# Mutating an antibody against Cas2

Our target is the CRISPR-associated protein Cas2 from Alphaproteobacteria.

Target sequence: MAYFMINYDLEKSKDYQKLITELERLGAAKAALSSWFVELDNTTSEVRDHLSGFVDDDDILIVTAFITKPRYTRMKTPGHNWLNDRFN

Starting antibody Fv: VH: EVQLQESGAELMKPGASVKISCKATGYSITSRRMEWIKQRPGHSLEWIGEIFPRGGTIYYNEKVKGKVTFTADASSNTAYMQLSSLTSEDSAVYYCARLSGLVTYWGQGTTLTVSS VL: DIELTQSPATLSVTPGDSVSLSCRASQSVKHLLHWYQQKSHESPRLLIKYASELLSGIPSRFSGSGSGTDFTLSINSVETEDFGVYFCQQLLSLPITFGGGTKLDIK

Predicted complex (target, then binder):
Amino acid sequence: MAYFMINYDLEKSKDYQKLITELERLGAAKAALSSWFVELDNTTSEVRDHLSGFVDDDDILIVTAFITKPRYTRMKTPGHNWLNDRFN
Amino acid sequence: EVQLQESGAELMKPGASVKISCKATGYSITSRRMEWIKQRPGHSLEWIGEIFPRGGTIYYNEKVKGKVTFTADASSNTAYMQLSSLTSEDSAVYYCARLSGLVTYWGQGTTLTVSS
Amino acid sequence: DIELTQSPATLSVTPGDSVSLSCRASQSVKHLLHWYQQKSHESPRLLIKYASELLSGIPSRFSGSGSGTDFTLSINSVETEDFGVYFCQQLLSLPITFGGGTKLDIK
Repeated sequence: MAYFMINYDLEKSKDYQKLITELERLGAAKAALSSWFVELDNTTSEVRDHLSGFVDDDDILIVTAFITKPRYTRMKTPGHNWLNDRFN
Repeated sequence: EVQLQESGAELMKPGASVKISCKATGYSITSRRMEWIKQRPGHSLEWIGEIFPRGGTIYYNEKVKGKVTFTADASSNTAYMQLSSLTSEDSAVYYCARLSGLVTYWGQGTTLTVSS
Repeated sequence: DIELTQSPATLSVTPGDSVSLSCRASQSVKHLLHWYQQKSHESPRLLIKYASELLSGIPSRFSGSGSGTDFTLSINSVETEDFGVYFCQQLLSLPITFGGGTKLDIK
């Protein structure tokens, strides 16, 4: 089991709905407009390879594994709750 | 070590309902997606759907909508698939599976036979 | 639904031969294609994720290639333990679907 932060660029002309729908299916939580947290039993490379199928070849997709609780000033409510459920 | 242990074989009559269980050991079923897979004799694997208990979703294959219900019980660490209104087309081996991570885990399969 | 068509349906080989199994998708699944092996009376075993990523513990004689609609599972120097049925699976679009399988028989 590992925690991942998923980041992508919001380009005005791009449709990211396929990626968003898949992130929701995976139980991911929105932390910011283009940042999500997800808990998966995969390597970082496997998560990248999976999610890259839901974006265009020229889209930015960043997958970051983390162990310690991220620090933040503000966050969308789903991301905040996701962190509190998993970190004391 | 991770293991998925399914309930034993079932012999059922048409029109009945059956509940197949999948008990997990070595991890919590609430933290991972669980897939349900059907295989009729001489046929390929058919995805029935998936459940992700922790704040997640349930997805059913539209071909089984209304026939199948997934549940999970965290206290017994057991997932369930209920099949209703059984017909001979429901005769198959049913697998529960955890397909994420570097290693995959499959239940041993539950053989369901629907016979009049 | 995305259909996956596997060919050939049956392939008979002598141990030591190299083989290629084909999986064709009815529309692009990009690289979101997995390969499974199922031996008689056993649960399926995942061999390859995302078209080409070999799982830990799977012999290096197995490899996968392709993207989009055309995919190949290759086995270099087939061994007697490799016989069984091989399935491809796509996971780009729900419902998740599997191919009809290729039976690999060892002569």

The site includes a helical stretch around R25, a strand and loop spanning E39 to T43, and a helix carrying E46 to F54. Target residues have no prefix, while H: and L: mark the antibody's heavy and light chains, each numbered sequentially.

Nothing here is measured: the structures are computed, and each outcome comes from comparing predicted interfaces. Every variant is made from, and judged against, the best design so far, the parent sequence.

## E to N at position H:50, Y to F at position H:59

Both original residues lie against target R25, and H:E50 forms a salt bridge with it. Which word fits this variant's binding, stronger or weaker?

Prediction: Much weaker. No reliable pose emerges, so the new contacts are unknown. Losing the charge pair may matter, but the two mutations cannot be separated.

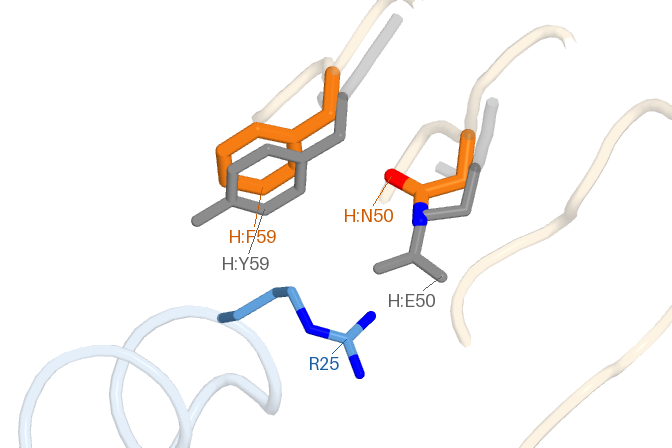
E to N at H:50 and Y to F at H:59, overlaid on the parent pose near R25, with old side chains gray, new ones orange and target residues blue. Here and below, any dashes link polar atoms that lie close in one sampled model; the description keeps to bonds found in a majority of the models.

## L to N at position L:91

L:L91 only grazes target H50 and F54. What consequence does asparagine have for binding?

Prediction: Essentially none. Asparagine grazes the same pair, and L:L92 gains contact with G53. Leucine seems to contribute little here, and the parent sequence stays.

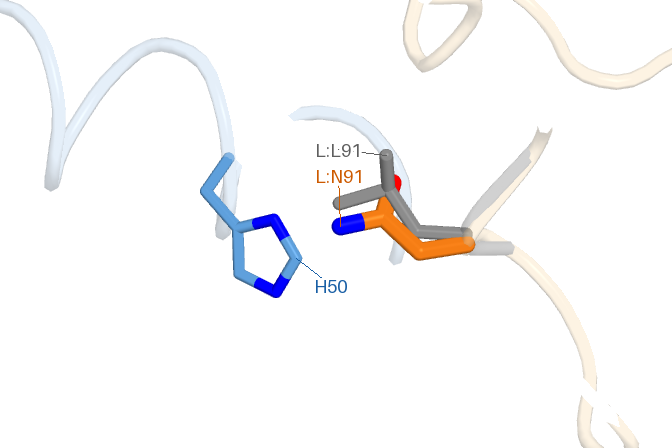
L to N at L:91, beside target H50.

## Y to D at position H:59

H:Y59 rests against target R25. Is the aspartate variant worse at binding than the parent sequence?

Prediction: Yes, it is worse. Aspartate hardly reaches R25. Its complementary charge apparently cannot replace the broad contact of an aromatic ring.

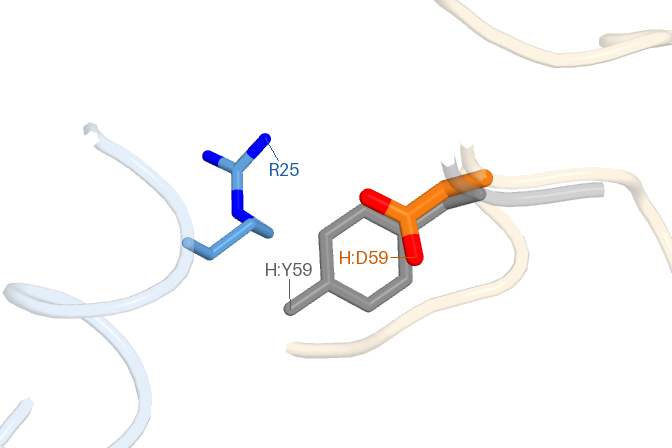
Y to D at H:59, beside target R25.

## S to E at position H:100, G to S at position H:101

In CDR-H3, H:S100 brushes target D41 and N42, while H:G101 shares a backbone hydrogen bond with D41. Do these mutations compromise recognition?

Prediction: No, recognition improves, and both enter the parent sequence. H:S101 hydrogen-bonds to D41, and H:E100 lightly touches L26 and N42. H:L102 moves from T43 to N42, while H:R32 loses its packing against D41 and H:F52 against L26. The loop may sit better, though neither mutation can take sole credit.

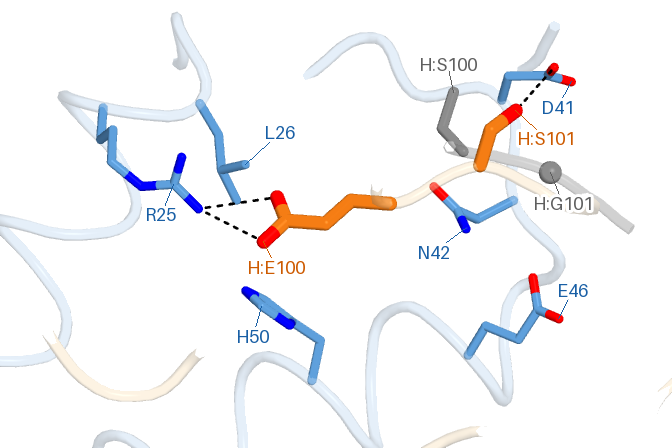
S to E at H:100 and G to S at H:101, with target R25, L26, D41 and N42.

## R to L at position H:32, E to P at position H:50

H:R32 contacts target M1, and H:E50 pairs with R25. How is binding affected by leucine and proline here?

Prediction: Very negatively. The pose shifts: H:L32 touches M1 and E39, while H:P50 has no stable partner. Salt bridges form elsewhere, but H:R98 loses its bridge to D41 and H:Y59 leaves R25. Proline may distort the backbone as well as removing a charge, though its effect is not isolated.

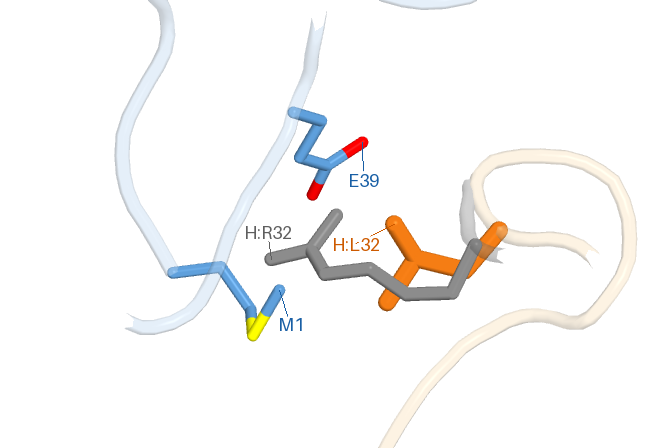
R to L at H:32 near target M1 and E39, with the parent overlaid on the new pose.

## L to R at position L:32

In CDR-L1, L:L32 sits against target G53 and F54. Should we expect stronger or weaker binding with arginine?

Prediction: Far weaker. The complex cannot be placed with confidence. A long, charged side chain probably suits this nonpolar patch poorly.

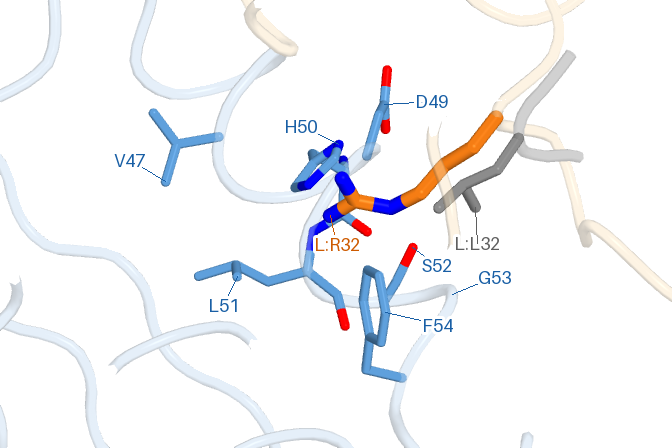
L to R at L:32, overlaid on the parent pose near target H50, G53 and F54.

## L to M at position L:32, L to F at position L:91

L:L32 covers target G53 and F54, while L:L91 skims H50 and F54. What do these two nonpolar replacements do to binding?

Prediction: It becomes much weaker. Both new residues contact target H50, and methionine retains G53 and F54. However, H:Y59 and L:L94 leave R25, and L:Y50 leaves D49. Despite new heavy-chain contacts, the added bulk may unsettle the wider fit.

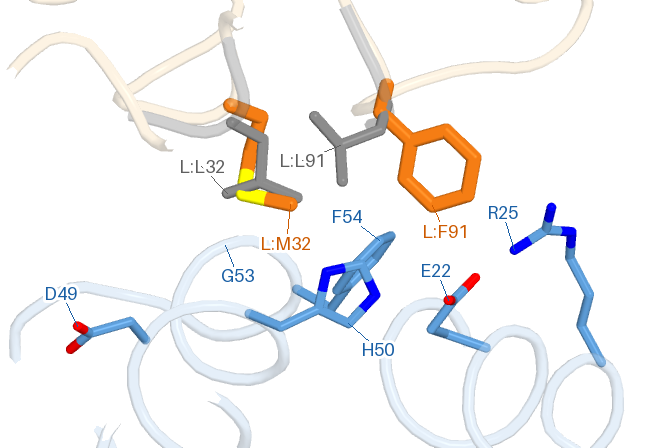
L to M at L:32 and L to F at L:91, with target H50, G53 and F54.

## T to N at position H:57

H:T57, in CDR-H2, has no lasting target contact. Does the asparagine variant bind worse than the parent sequence?

Prediction: No, it is about equivalent, and it is not kept. H:N57 hydrogen-bonds to the backbone of E24, perhaps merely replacing a bond to water.

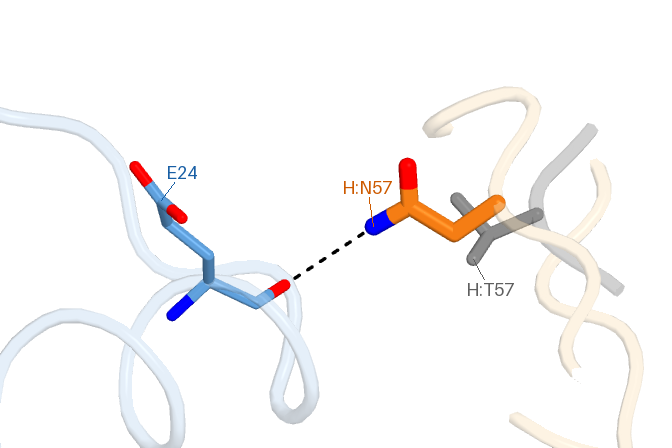
T to N at H:57, beside target E24.

## G to V at position H:55

H:G55, in the same loop, also lacks a consistent partner. Does valine compromise recognition?

Prediction: No, recognition improves, and valine joins the parent sequence. It only brushes G27, but H:F52 regains L26 and H:S101 settles against D41. The benefit may therefore be partly indirect, through better loop positioning.

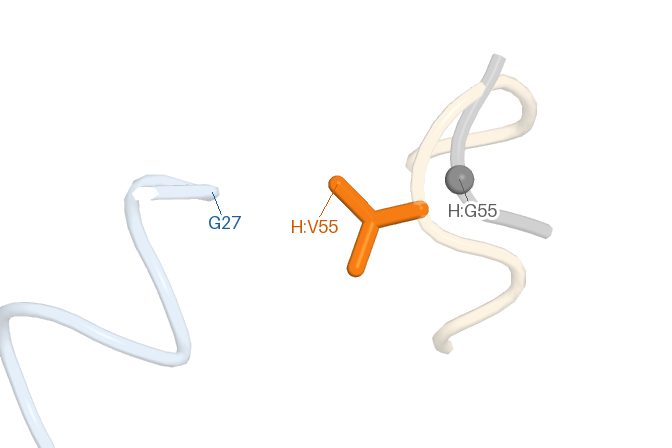
G to V at H:55, beside target G27.

## T to N at position H:57, L to I at position L:91

H:T57 still has no regular partner, and L:L91 scarcely meets target H50 and F54. How does binding respond to this pair?

Prediction: Positively, and both mutations are carried forward. H:N57 bonds to the E24 backbone, L:I91 fits against target H50, and H:V55 closes on G27. Asparagine's earlier neutral result hints that isoleucine's shape helps, but the parent sequence has since changed, so the credit remains shared.

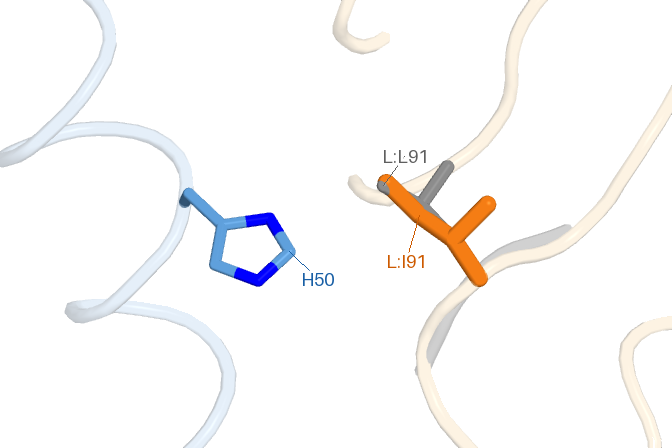
L to I at L:91, beside target H50.

## Y to R at position L:50

In CDR-L2, L:Y50 lies across target E46, D49 and H50, hydrogen-bonding to the histidine. Is the arginine variant a worse binder than the parent sequence?

Prediction: Yes, it is worse. Arginine touches both acids and forms a salt bridge with E46, but loses the histidine, which L:L32 now contacts. The ring and its hydrogen bond seem worth more than the added charge pair.

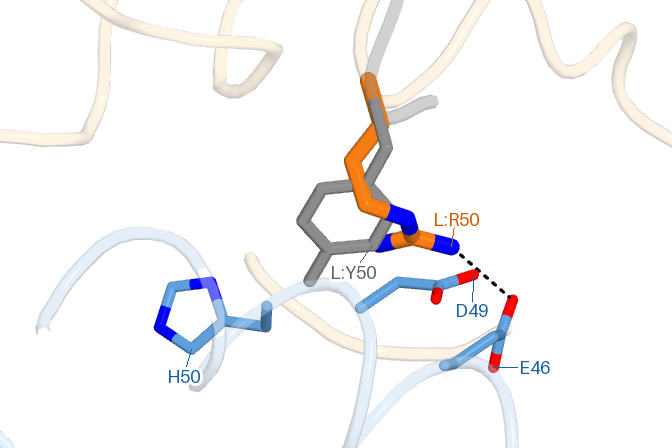
Y to R at L:50, with target E46, D49 and H50.

## R to F at positions H:54 and H:98

H:R54 forms a salt bridge with target E39, close to the like-charged R86, and H:R98 forms one with D41. Do two phenylalanines compromise recognition?

Prediction: Yes, recognition suffers. H:F54 grazes D85 and R86, and H:F98 makes no sustained contact. Although H:Y27 gains a hydrogen bond to D41, losing the salt bridges probably costs more.

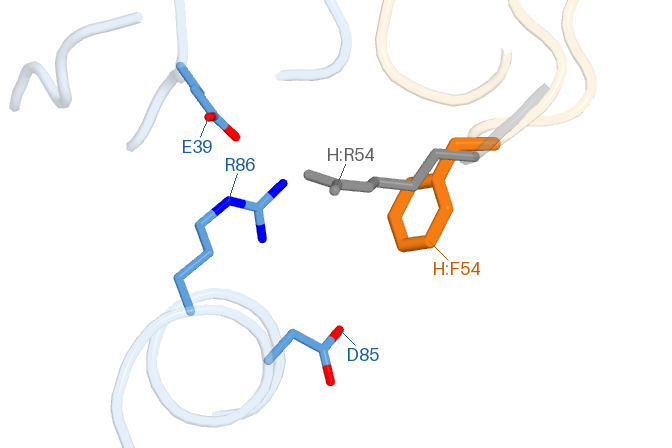
R to F at H:54, with target E39, D85 and R86.

## Y to D at position H:59, L to Q at position L:32

H:Y59 leans on target R25, and L:L32 on G53 and F54. With both changed, is binding stronger or weaker?

Prediction: Much weaker. Aspartate loses R25, while glutamine keeps G53 and bonds to the backbone of target H50 but gives up F54. H:N57 also loses its bond to E24, and H:E100 loses a salt bridge it now makes with R25 in the parent sequence. Poorer packing by both chains is a plausible cause.

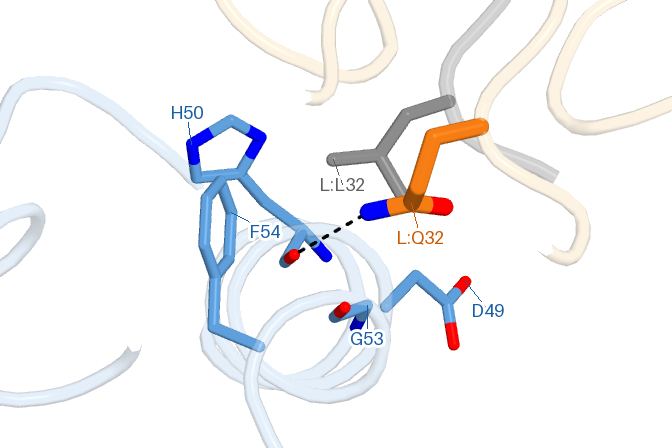
L to Q at L:32, with target D49, H50, G53 and F54.

## E to Q at position H:50, L to T at position L:32

H:E50 pairs with target R25, and L:L32 meets G53 and F54. What follows for binding with glutamine and threonine?

Prediction: It becomes far weaker. There is no dependable pose to explain why. Glutamine lacks the charge and threonine offers less nonpolar surface, so either or both could be responsible.

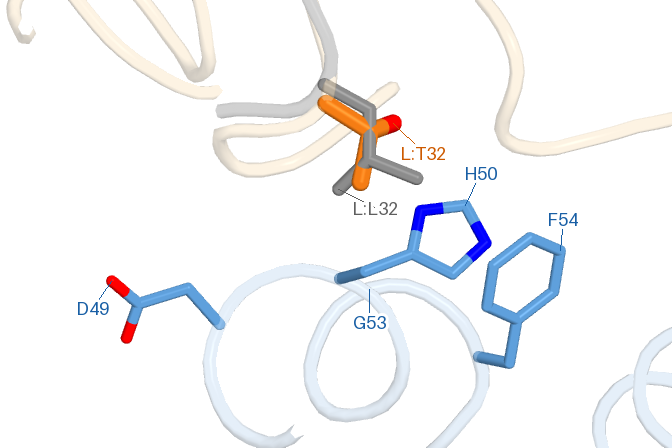
L to T at L:32, with target D49, H50, G53 and F54.

## V to S at position H:55, E to D at position H:100

H:V55 contacts target G27, while H:E100 bridges to R25 near the like-charged E22. How is binding affected by serine and aspartate?

Prediction: Very negatively. Serine loses G27, and aspartate only brushes N42. H:R33 gains contact with R25, but H:L102 no longer rests against D41. Aspartate may be too short for the salt bridge, though the loss of valine could matter too.

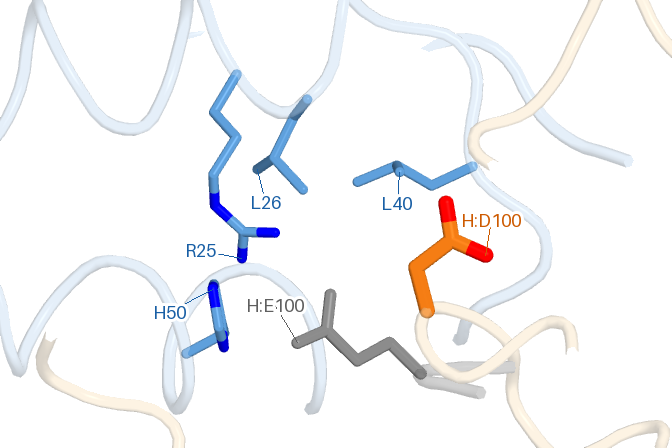
E to D at H:100, with target R25, L26, L40 and H50.

## What does Cas2 want from a binder?

The best design carries H:V55, H:N57, H:E100, H:S101 and L:I91. Its interface is confidently modelled, and its predicted binding is far better than that of the starting antibody.

Final sequence: VH: EVQLQESGAELMKPGASVKISCKATGYSITSRRMEWIKQRPGHSLEWIGEIFPRVGNIYYNEKVKGKVTFTADASSNTAYMQLSSLTSEDSAVYYCARLESLVTYWGQGTTLTVSS VL: DIELTQSPATLSVTPGDSVSLSCRASQSVKHLLHWYQQKSHESPRLLIKYASELLSGIPSRFSGSGSGTDFTLSINSVETEDFGVYFCQQILSLPITFGGGTKLDIK

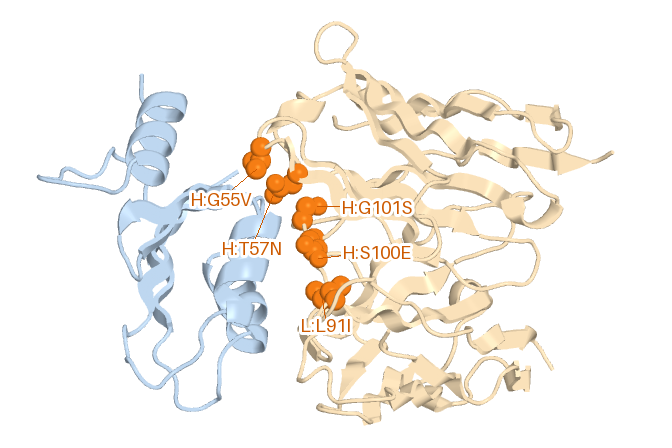
The final complex, with the target pale blue, the binder pale orange and the mutated side chains as orange spheres.

Around target R25, the predictions favor glutamates at H:50 and H:100 and tyrosine at H:59. Nearby, they favor valine at H:55 against G27 and accept asparagine at H:57. The acidic E39 and D41 appear best served by arginines at H:54 and H:98, with a small hydrogen-bonding serine at H:101. The evidence for these charged residues and the serine comes from paired mutations.

Along the helix from E46 to F54, the predictions favor close packing: leucine at L:32, tyrosine at L:50 and isoleucine at L:91. Every variant replacing L:L32 or H:E50 fares far worse, although only arginine at L:32 is tested alone. The predictions also argue against removing the established salt bridges, or trading either contacting tyrosine for a charge simply because an opposite charge lies nearby.